Side-chain replacements in a minibinder against copper resistance protein C

This site on copper resistance protein C, from Gammaproteobacteria, posed a problem of mixed chemistry. Its strands and loops placed hydrophobic side chains beside charged ones, so a binder had to cover the former while leaving the latter water or a polar partner.

Target sequence: MHIKSLVFLVVLSLALGSRAYAHAVITHTTLQKTPPAAHQPAQVSLFFNSDIETSLSTIELVSKGDLKQPVQFRLGQKRGEILVELPPLPPGEYALQYKVFAADGHLTEDIIRFSIKE

Starting binder, 92 residues: QEPPEEQLGLWERLERAAREGRGNPDGDNSGLPKPASPAEQYEALILFFLLKAPKMSPEEFERFVADFVRRYPDPLKRRAAERALEIYRANQ

Backbone model:
Amino acid sequence: MHIKSLVFLVVLSLALGSRAYAHAVITHTTLQKTPPAAHQPAQVSLFFNSDIETSLSTIELVSKGDLKQPVQFRLGQKRGEILVELPPLPPGEYALQYKVFAADGHLTEDIIRFSIKE
Amino acid sequence: QEPPEEQLGLWERLERAAREGRGNPDGDNSGLPKPASPAEQYEALILFFLLKAPKMSPEEFERFVADFVRRYPDPLKRRAAERALEIYRANQ
């Protein structure tokens, strides 16, 4: 009885665990600790809790006035890392708007704000 | 009173969320709704499979879809995977 109950609990835990997979969620970025310098190109890391399918994903730089431009990005070397290439930008308030596919095919859409100072 | 948030441009919505204390000061949570309706996720997942298909042989693709459904047994993902296979096979 104990062995059969243990196997059942393990199987149930695995099934419940698979349902606990979340959206691709940012866990941290380098934007806050290493903010881009004004008027210089910058490489920024976005870290997600899941691997990202980059070929289907989009990232756009958003400026005040809802001005959007696509940015180049690629997989980084670390798990869940996306490297974003920012062009030289004047000081101001910006956001990265992203639409990314997680490894489980889930589409996640969100926005992350940042500042560029002199 | 202020207009409904959905009538504002993106930047105005971000500023309003910040004033209302939604989101965080590090900027990794916008404080805006993150809607992904089941219908949007279904269609997005079909696209996910079909854009991967040209990178695989037919046998590899069918195995990929079958393994995916086994790994992620969500009913919506299963339906999208089945639909993607249907479209793929029709275009062989």
């Amino acid at each position: 009885m104990h062995i059969k109950s243990l196997v059942f609990l393990v199987v149930l835990s695995l099934a419940l665990g698979s349902r606990a997979y979340a959206h691709a969620v940012i866990t941290h970025t380098t934007l806050q600790k290493t903010p881009p310098a004004a008027h210089q190109p910058a490489q920024v890391s976005l870290f997600f809790n899941s691997d990202i399918e980059t070929s289907l994903s989009t990232i756009e730089l958003v400026s005040k006035g809802d001005l959007k431009q696509p940015v180049q990005f690629r997989l980084g070397q670390k798990r869940g890392e996306i490297l974003v290439e920012l062009p030289p930008l004047p000081p101001g308030e910006y956001a990265l708007q992203y639409k990314v596919f997680a490894a489980d095919g889930h589409l996640t859409e969100d926005i992350i704000r940042f500042s560029i100072k002199e | 009173q202020e207009p409904p948030e959905e009538q504002l441009g993106l930047w105005e919505r971000l500023e309003r969320a910040a004033r209302e204390g939604r989101g965080n000061p590090d900027g990794d949570n916008s404080g805006l709704p993150k809607p992904a309706s089941p219908a949007e996720q279904y269609e997005a997942l079909i696209l996910f499979f079909l854009l991967k298909a040209p990178k695989m042989s037919p046998e590899e693709f069918e195995r990929f879809v079958a393994d995916f459904v086994r790994r992620y047994p969500d009913p919506l993902k299963r339906r999208a995977a089945e639909r993607a296979l249907e479209i793929y096979r029709a275009n062989q």

Every structure and every effect on binding below was computed, not measured. Each step was made on the baseline, meaning the best design up to that point, and compared with it.

With Y72S in the starting binder, predicted binding went down. The binder's loop residue Tyr72 had rested against target Asp104, and with serine the complex could not be modelled reliably. The small hydroxyl side chain probably could not supply the packing of the ring. Tyrosine stayed.

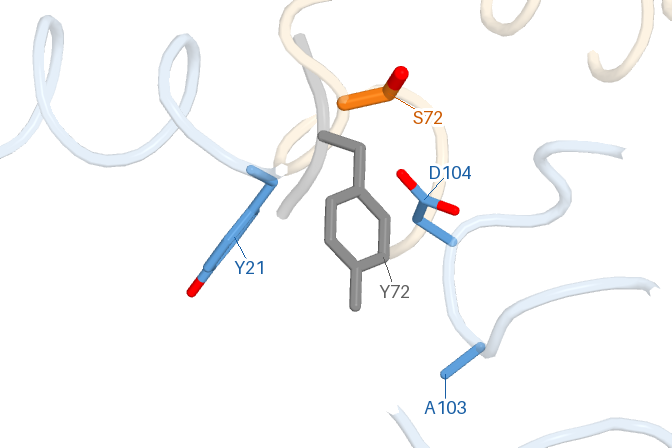
Y72S laid onto the earlier pose, with the old side chain gray, the new one orange, and target Tyr21, Ala103 and Asp104 blue. Only one of the repeated predictions is pictured each time, with dashes for its possible hydrogen bonds; only those that persist from model to model count as bonds in the text.

In a word, the prediction for G9Y + K77N was neutral. Binder Tyr9 leaned on target Asp66, which glycine had only grazed, while Asn77 gave up the lysine's salt bridge to target Asp104. The binder shifted, gaining a backbone hydrogen bond with target Glu109 and losing one with Arg113. Gains and losses may have cancelled, and neither replacement was kept.

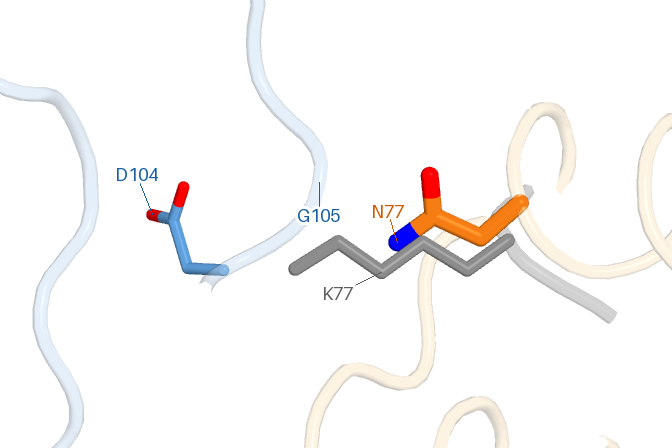
K77N beside target Asp104 and Gly105.

The computed binding outcome for D28Y, relative to the baseline, was a gain. In a binder loop, Asp28 had only brushed target Ile26 and Ile112, whereas tyrosine lay against Ile26, Thr27, Thr29 and Gln32. A broad ring probably suited this uncharged stretch better than a short carboxylate that is costly to take out of water. D28Y entered the baseline.

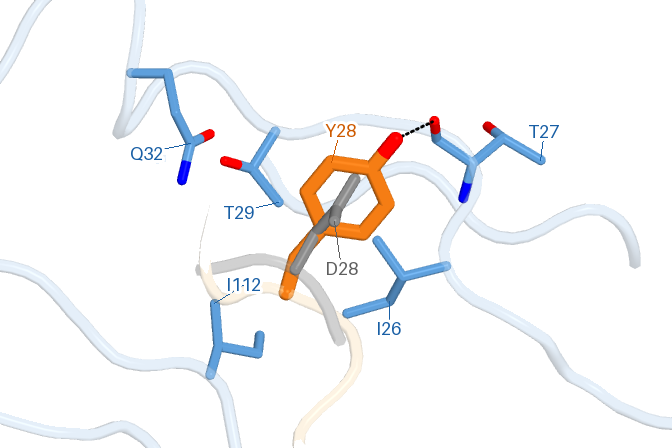
D28Y with target Ile26, Thr27, Thr29, Gln32 and Ile112.

Modelled target engagement was sharply reduced by L10F + P35D. Leu10, in the binder's first helix, had touched target Val62 and Ile111, and binder Pro35 had sat against target Glu109. No dependable pose emerged. Crowding by phenylalanine and repulsion between the new aspartate and Glu109 were both plausible, but could not be separated. Both replacements were dropped.

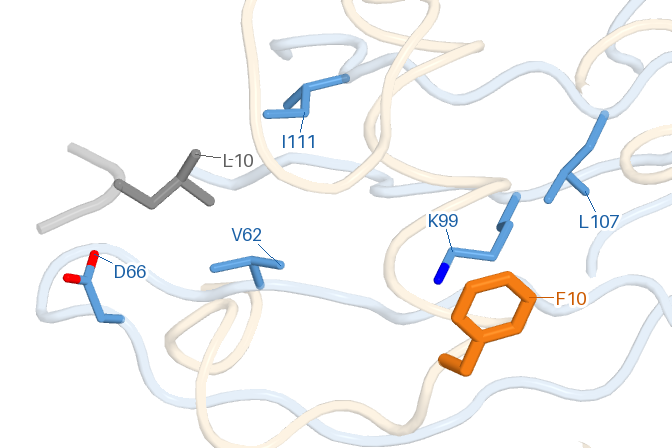
L10F laid onto the earlier pose, with target Val62, Asp66, Lys99, Leu107 and Ile111.

For F48K, predicted binding was lower. Phe48, in the binder's second helix, had covered target Glu53, Phe101 and Gly105, and the lysine variant could not be placed with confidence. Although lysine might have paired with Glu53, the position seemed to need a nonpolar surface against Phe101. Phenylalanine was retained.

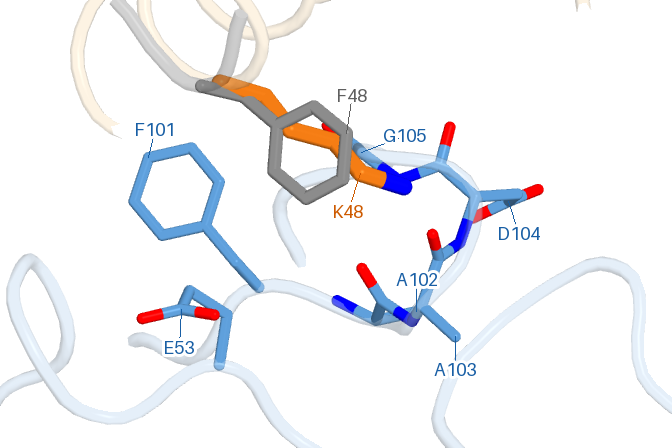
F48K laid onto the earlier pose, with target Glu53 and Phe101 through Gly105.

When N29R + F48I was made, expected binding stayed put. Binder Ile48 still met target Glu53 and Phe101, and reached Leu56 in place of Gly105. Binder Arg29, like the asparagine before it, only skimmed the target near Asp110. This suggested that position 48 needed hydrophobicity more than a ring, though isoleucine was not tested alone. The baseline did not change.

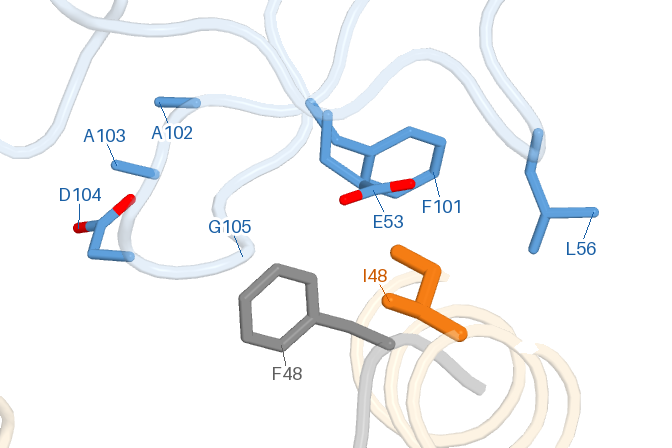
F48I with target Glu53, Leu56 and Phe101 through Gly105.

Neutral was the word for K77R in the prediction. Lys77, in the binder's fourth helix, had formed a salt bridge with target Asp104, while arginine lay against target Tyr21 instead. As in the step containing K77N, the bridge went without a net penalty, so it appeared dispensable. Lysine remained.

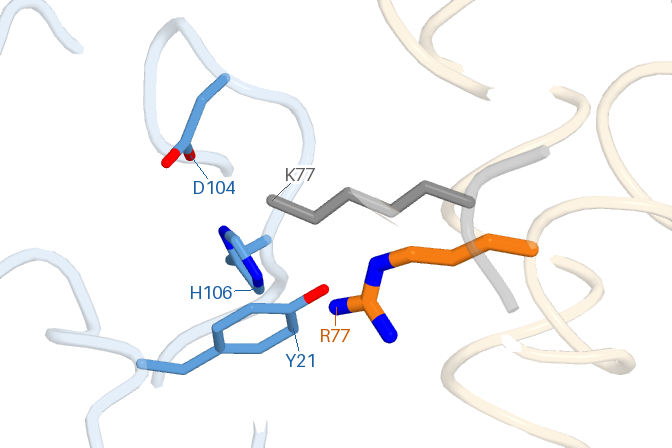
K77R with target Tyr21, Asp104 and His106.

Against the baseline, the predicted outcome for A18E + Q41W was a gain. On the binder's first helix, Glu18 formed a salt bridge with target Arg113, which alanine had hardly reached. On its second, Gln41 had hydrogen-bonded to target His106 and the Leu107 backbone. Tryptophan packed against both residues and bonded to the backbone of target Gly105.

Charge pairing, the larger aromatic surface or both could have been responsible. The gain came even though binder Lys77 lost its salt bridge, and both replacements were carried forward.

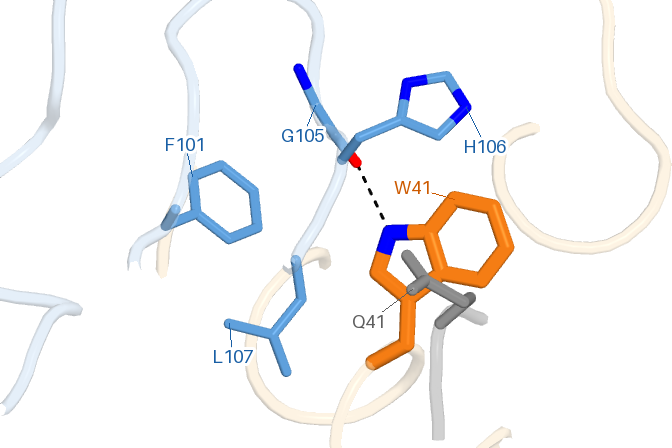
Q41W with target Phe101, Gly105, His106 and Leu107.

L47V + L51K left computed target engagement comparable to the baseline. Both leucines, on the binder's second helix, had touched target Leu56. Valine preserved that contact, while lysine only grazed target Ser55. The remaining nonpolar cover for Leu56 may have been enough. Neither replacement was adopted.

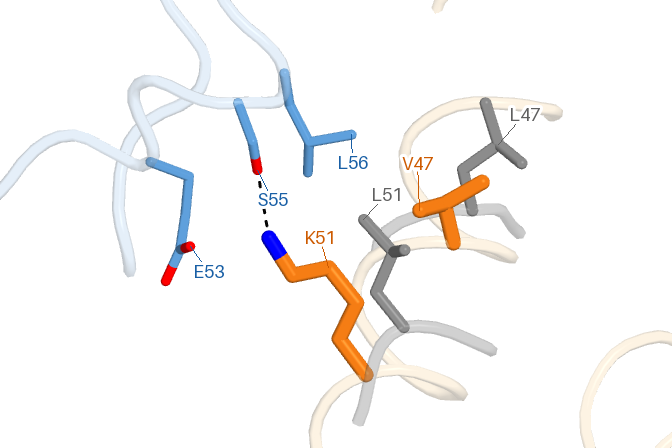
L47V + L51K with target Glu53, Ser55 and Leu56.

For A44S + L47K, modelled binding was lower. Binder Ala44 had sat against target Phe101, but serine met Leu107 instead, and Lys47 lost the leucine's contact with target Leu56. Binder Leu45 also left Phe101, and Trp41 lost its hydrogen bond. Added polarity probably disturbed this hydrophobic helix face, though neither replacement could be blamed alone. The pair was discarded.

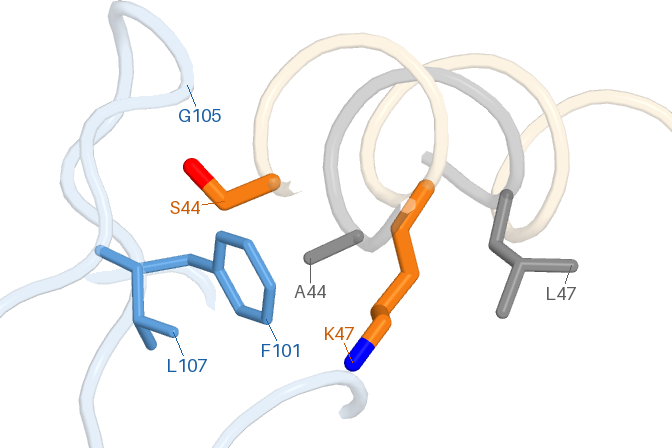
A44S + L47K with target Phe101, Gly105 and Leu107, the old binder laid onto the new pose.

With K77T in the binder, predicted binding went down steeply. In this baseline, Lys77 had hydrogen-bonded to the backbone of target Asp104 and touched Gly105; the variant had no trustworthy pose. Lost contacts explained this poorly, since asparagine and arginine had been tolerated in earlier baselines. Threonine's branching near the backbone may have strained the fourth helix.

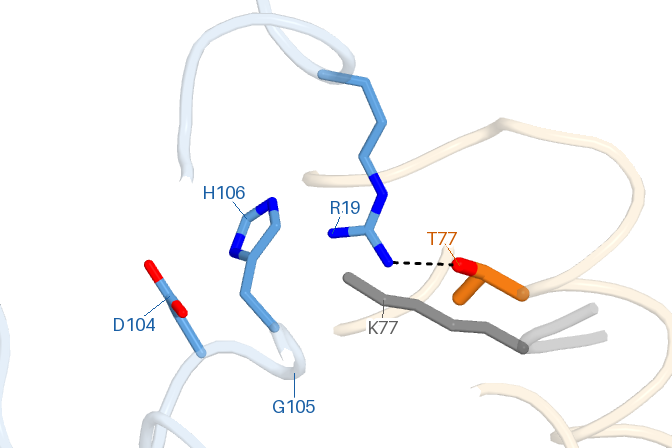
K77T with target Arg19, Asp104, Gly105 and His106.

Summed up briefly, the prediction for L10H + L14Y was far worse. These binder leucines had together covered target Val62, Ile111 and Arg113, and the variant's placement was uncertain. Bulkier, more polar rings probably fitted that strand surface badly. Both steps that replaced Leu10 had brought large losses, but each included another change. The leucines stayed.

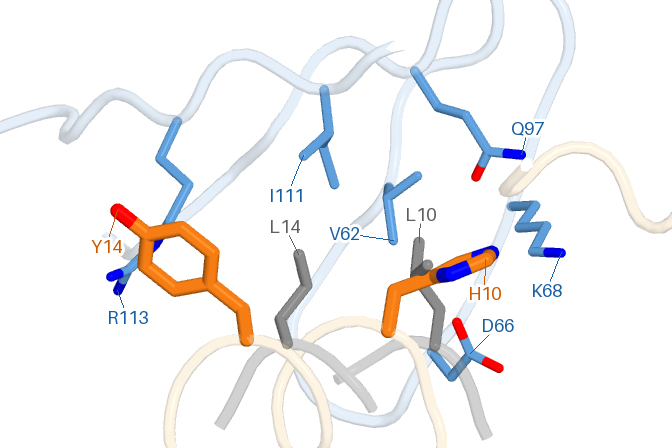
L10H + L14Y with target Val62, Asp66, Lys68, Gln97, Ile111 and Arg113.

The computed outcome for P33R, set against the baseline, was a large gain. Binder Pro33 had made no consistent contact, whereas arginine lay along target His23, Thr108 and Asp110. In the same binder loop, Leu32 reached target Ile111, and Lys34 exchanged its salt bridge to Asp110 for backbone pairing with target Glu109.

A long cationic side chain plausibly suited this acidic stretch, and removing proline may have let the loop settle along the strand. The same backbone pairing had appeared with G9Y + K77N without a net benefit, so it was probably not the whole explanation. P33R joined the baseline.

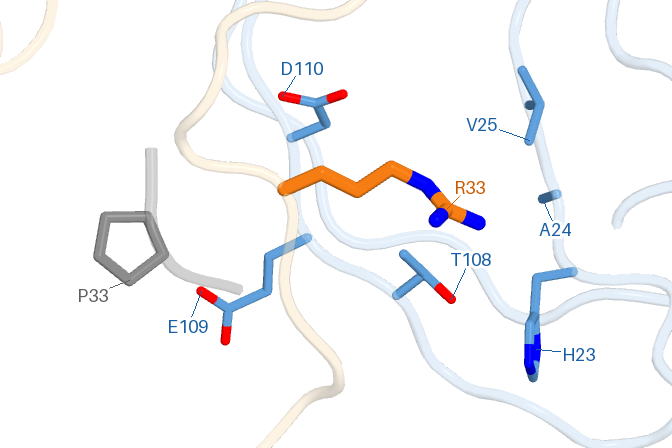
P33R with target His23 through Val25 and Thr108 through Asp110, the old binder laid onto the new pose.

The predicted effect of A36L on target engagement was a large reduction. Binder Ala36 had nestled against target Leu107 and shared a backbone hydrogen bond with it, but leucine scarcely touched that residue. Binder Lys34 lost its pairing with target Glu109, and binder Glu40 its salt bridge to target Lys99. The extra bulk probably pried the loop off the strand, and alanine was kept.

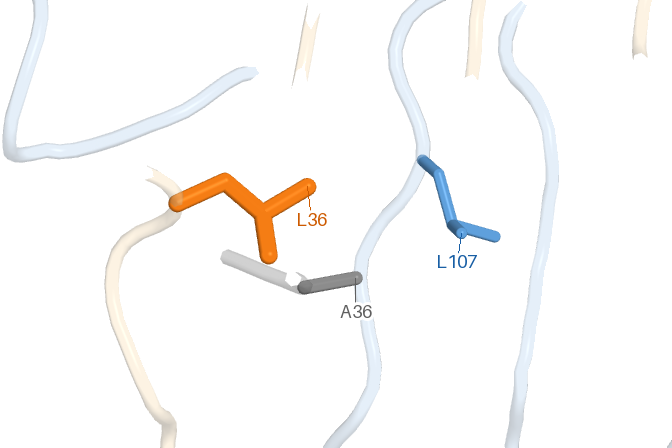
A36L with target Leu107, the old binder laid onto the new pose.

For F68R, expected binding was lower. Phe68, in the binder's third helix, had lain over target Asp104 and Gly105. Arginine instead hydrogen-bonded to the backbone of target Ala103, and binder Trp41 lost contact with target His106. Despite the nearby acid, this target loop seemed to favor a flat ring over a positive charge. The baseline stood.

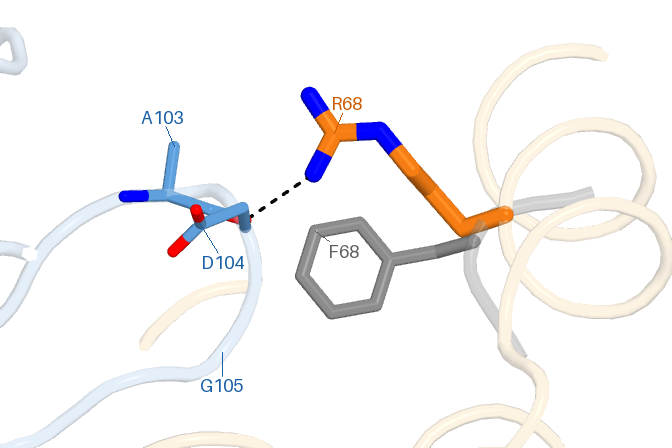
F68R with target Ala103, Asp104 and Gly105.

When L14W was made, modelled binding went down. Tryptophan touched target Ile111 and Arg113 just as leucine had, so its own contacts did not explain the loss. Elsewhere, binder Glu15 lost a salt bridge to target Lys64, and binder Tyr28 left target Ile112, suggesting that the larger ring displaced its surroundings. The replacement was not kept.

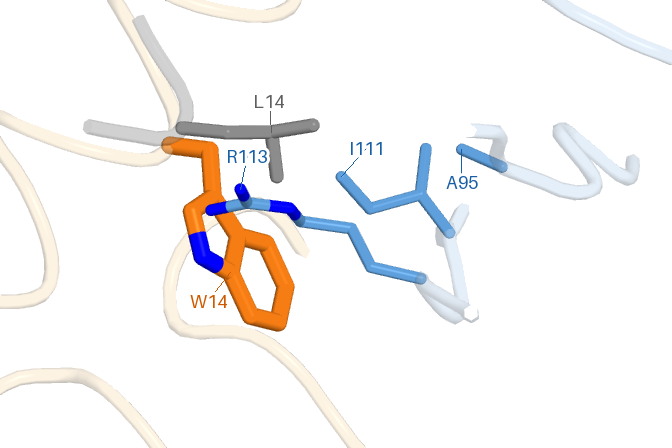
L14W with target Ala95, Ile111 and Arg113.

The best design overall carried A18E + D28Y + P33R + Q41W. It was predicted to bind far better than the start, with a confidently modelled interface.

Final sequence: QEPPEEQLGLWERLERAEREGRGNPDGYNSGLRKPASPAEWYEALILFFLLKAPKMSPEEFERFVADFVRRYPDPLKRRAAERALEIYRANQ

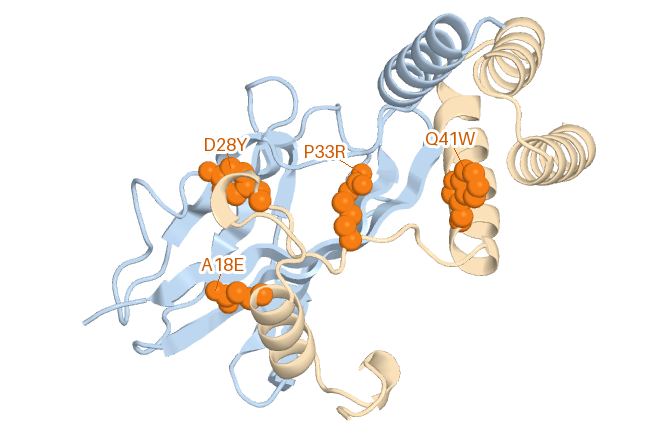
The whole final complex, with the target pale blue, the binder pale orange and the side chains that differ from the start as orange spheres.

The predictions favored a binder whose loop lay close along the target's strands. That meant an aromatic residue at binder position 28 against target Ile26 through Thr29, arginine at 33 beside target His23, Thr108 and Asp110, and a small residue at 36, where the backbone paired with target Leu107. On the first helix, they favored leucines at 10 and 14 over target Ile111. Glutamate at 18, facing target Arg113, and tryptophan at 41, against target His106, were favored as a pair. Target Leu56 and Phe101 were best met by nonpolar residues at binder positions 44, 47 and 48, with rings retained at 68 and 72.

The predictions went against extra bulk at binder positions 14 and 36, positive charge at 48 and 68, polar residues at 44 and 47 together, serine at 72 and threonine at 77. Larger side chains were favored mainly where the original residue had fallen short of the target, and seldom where it already fitted closely.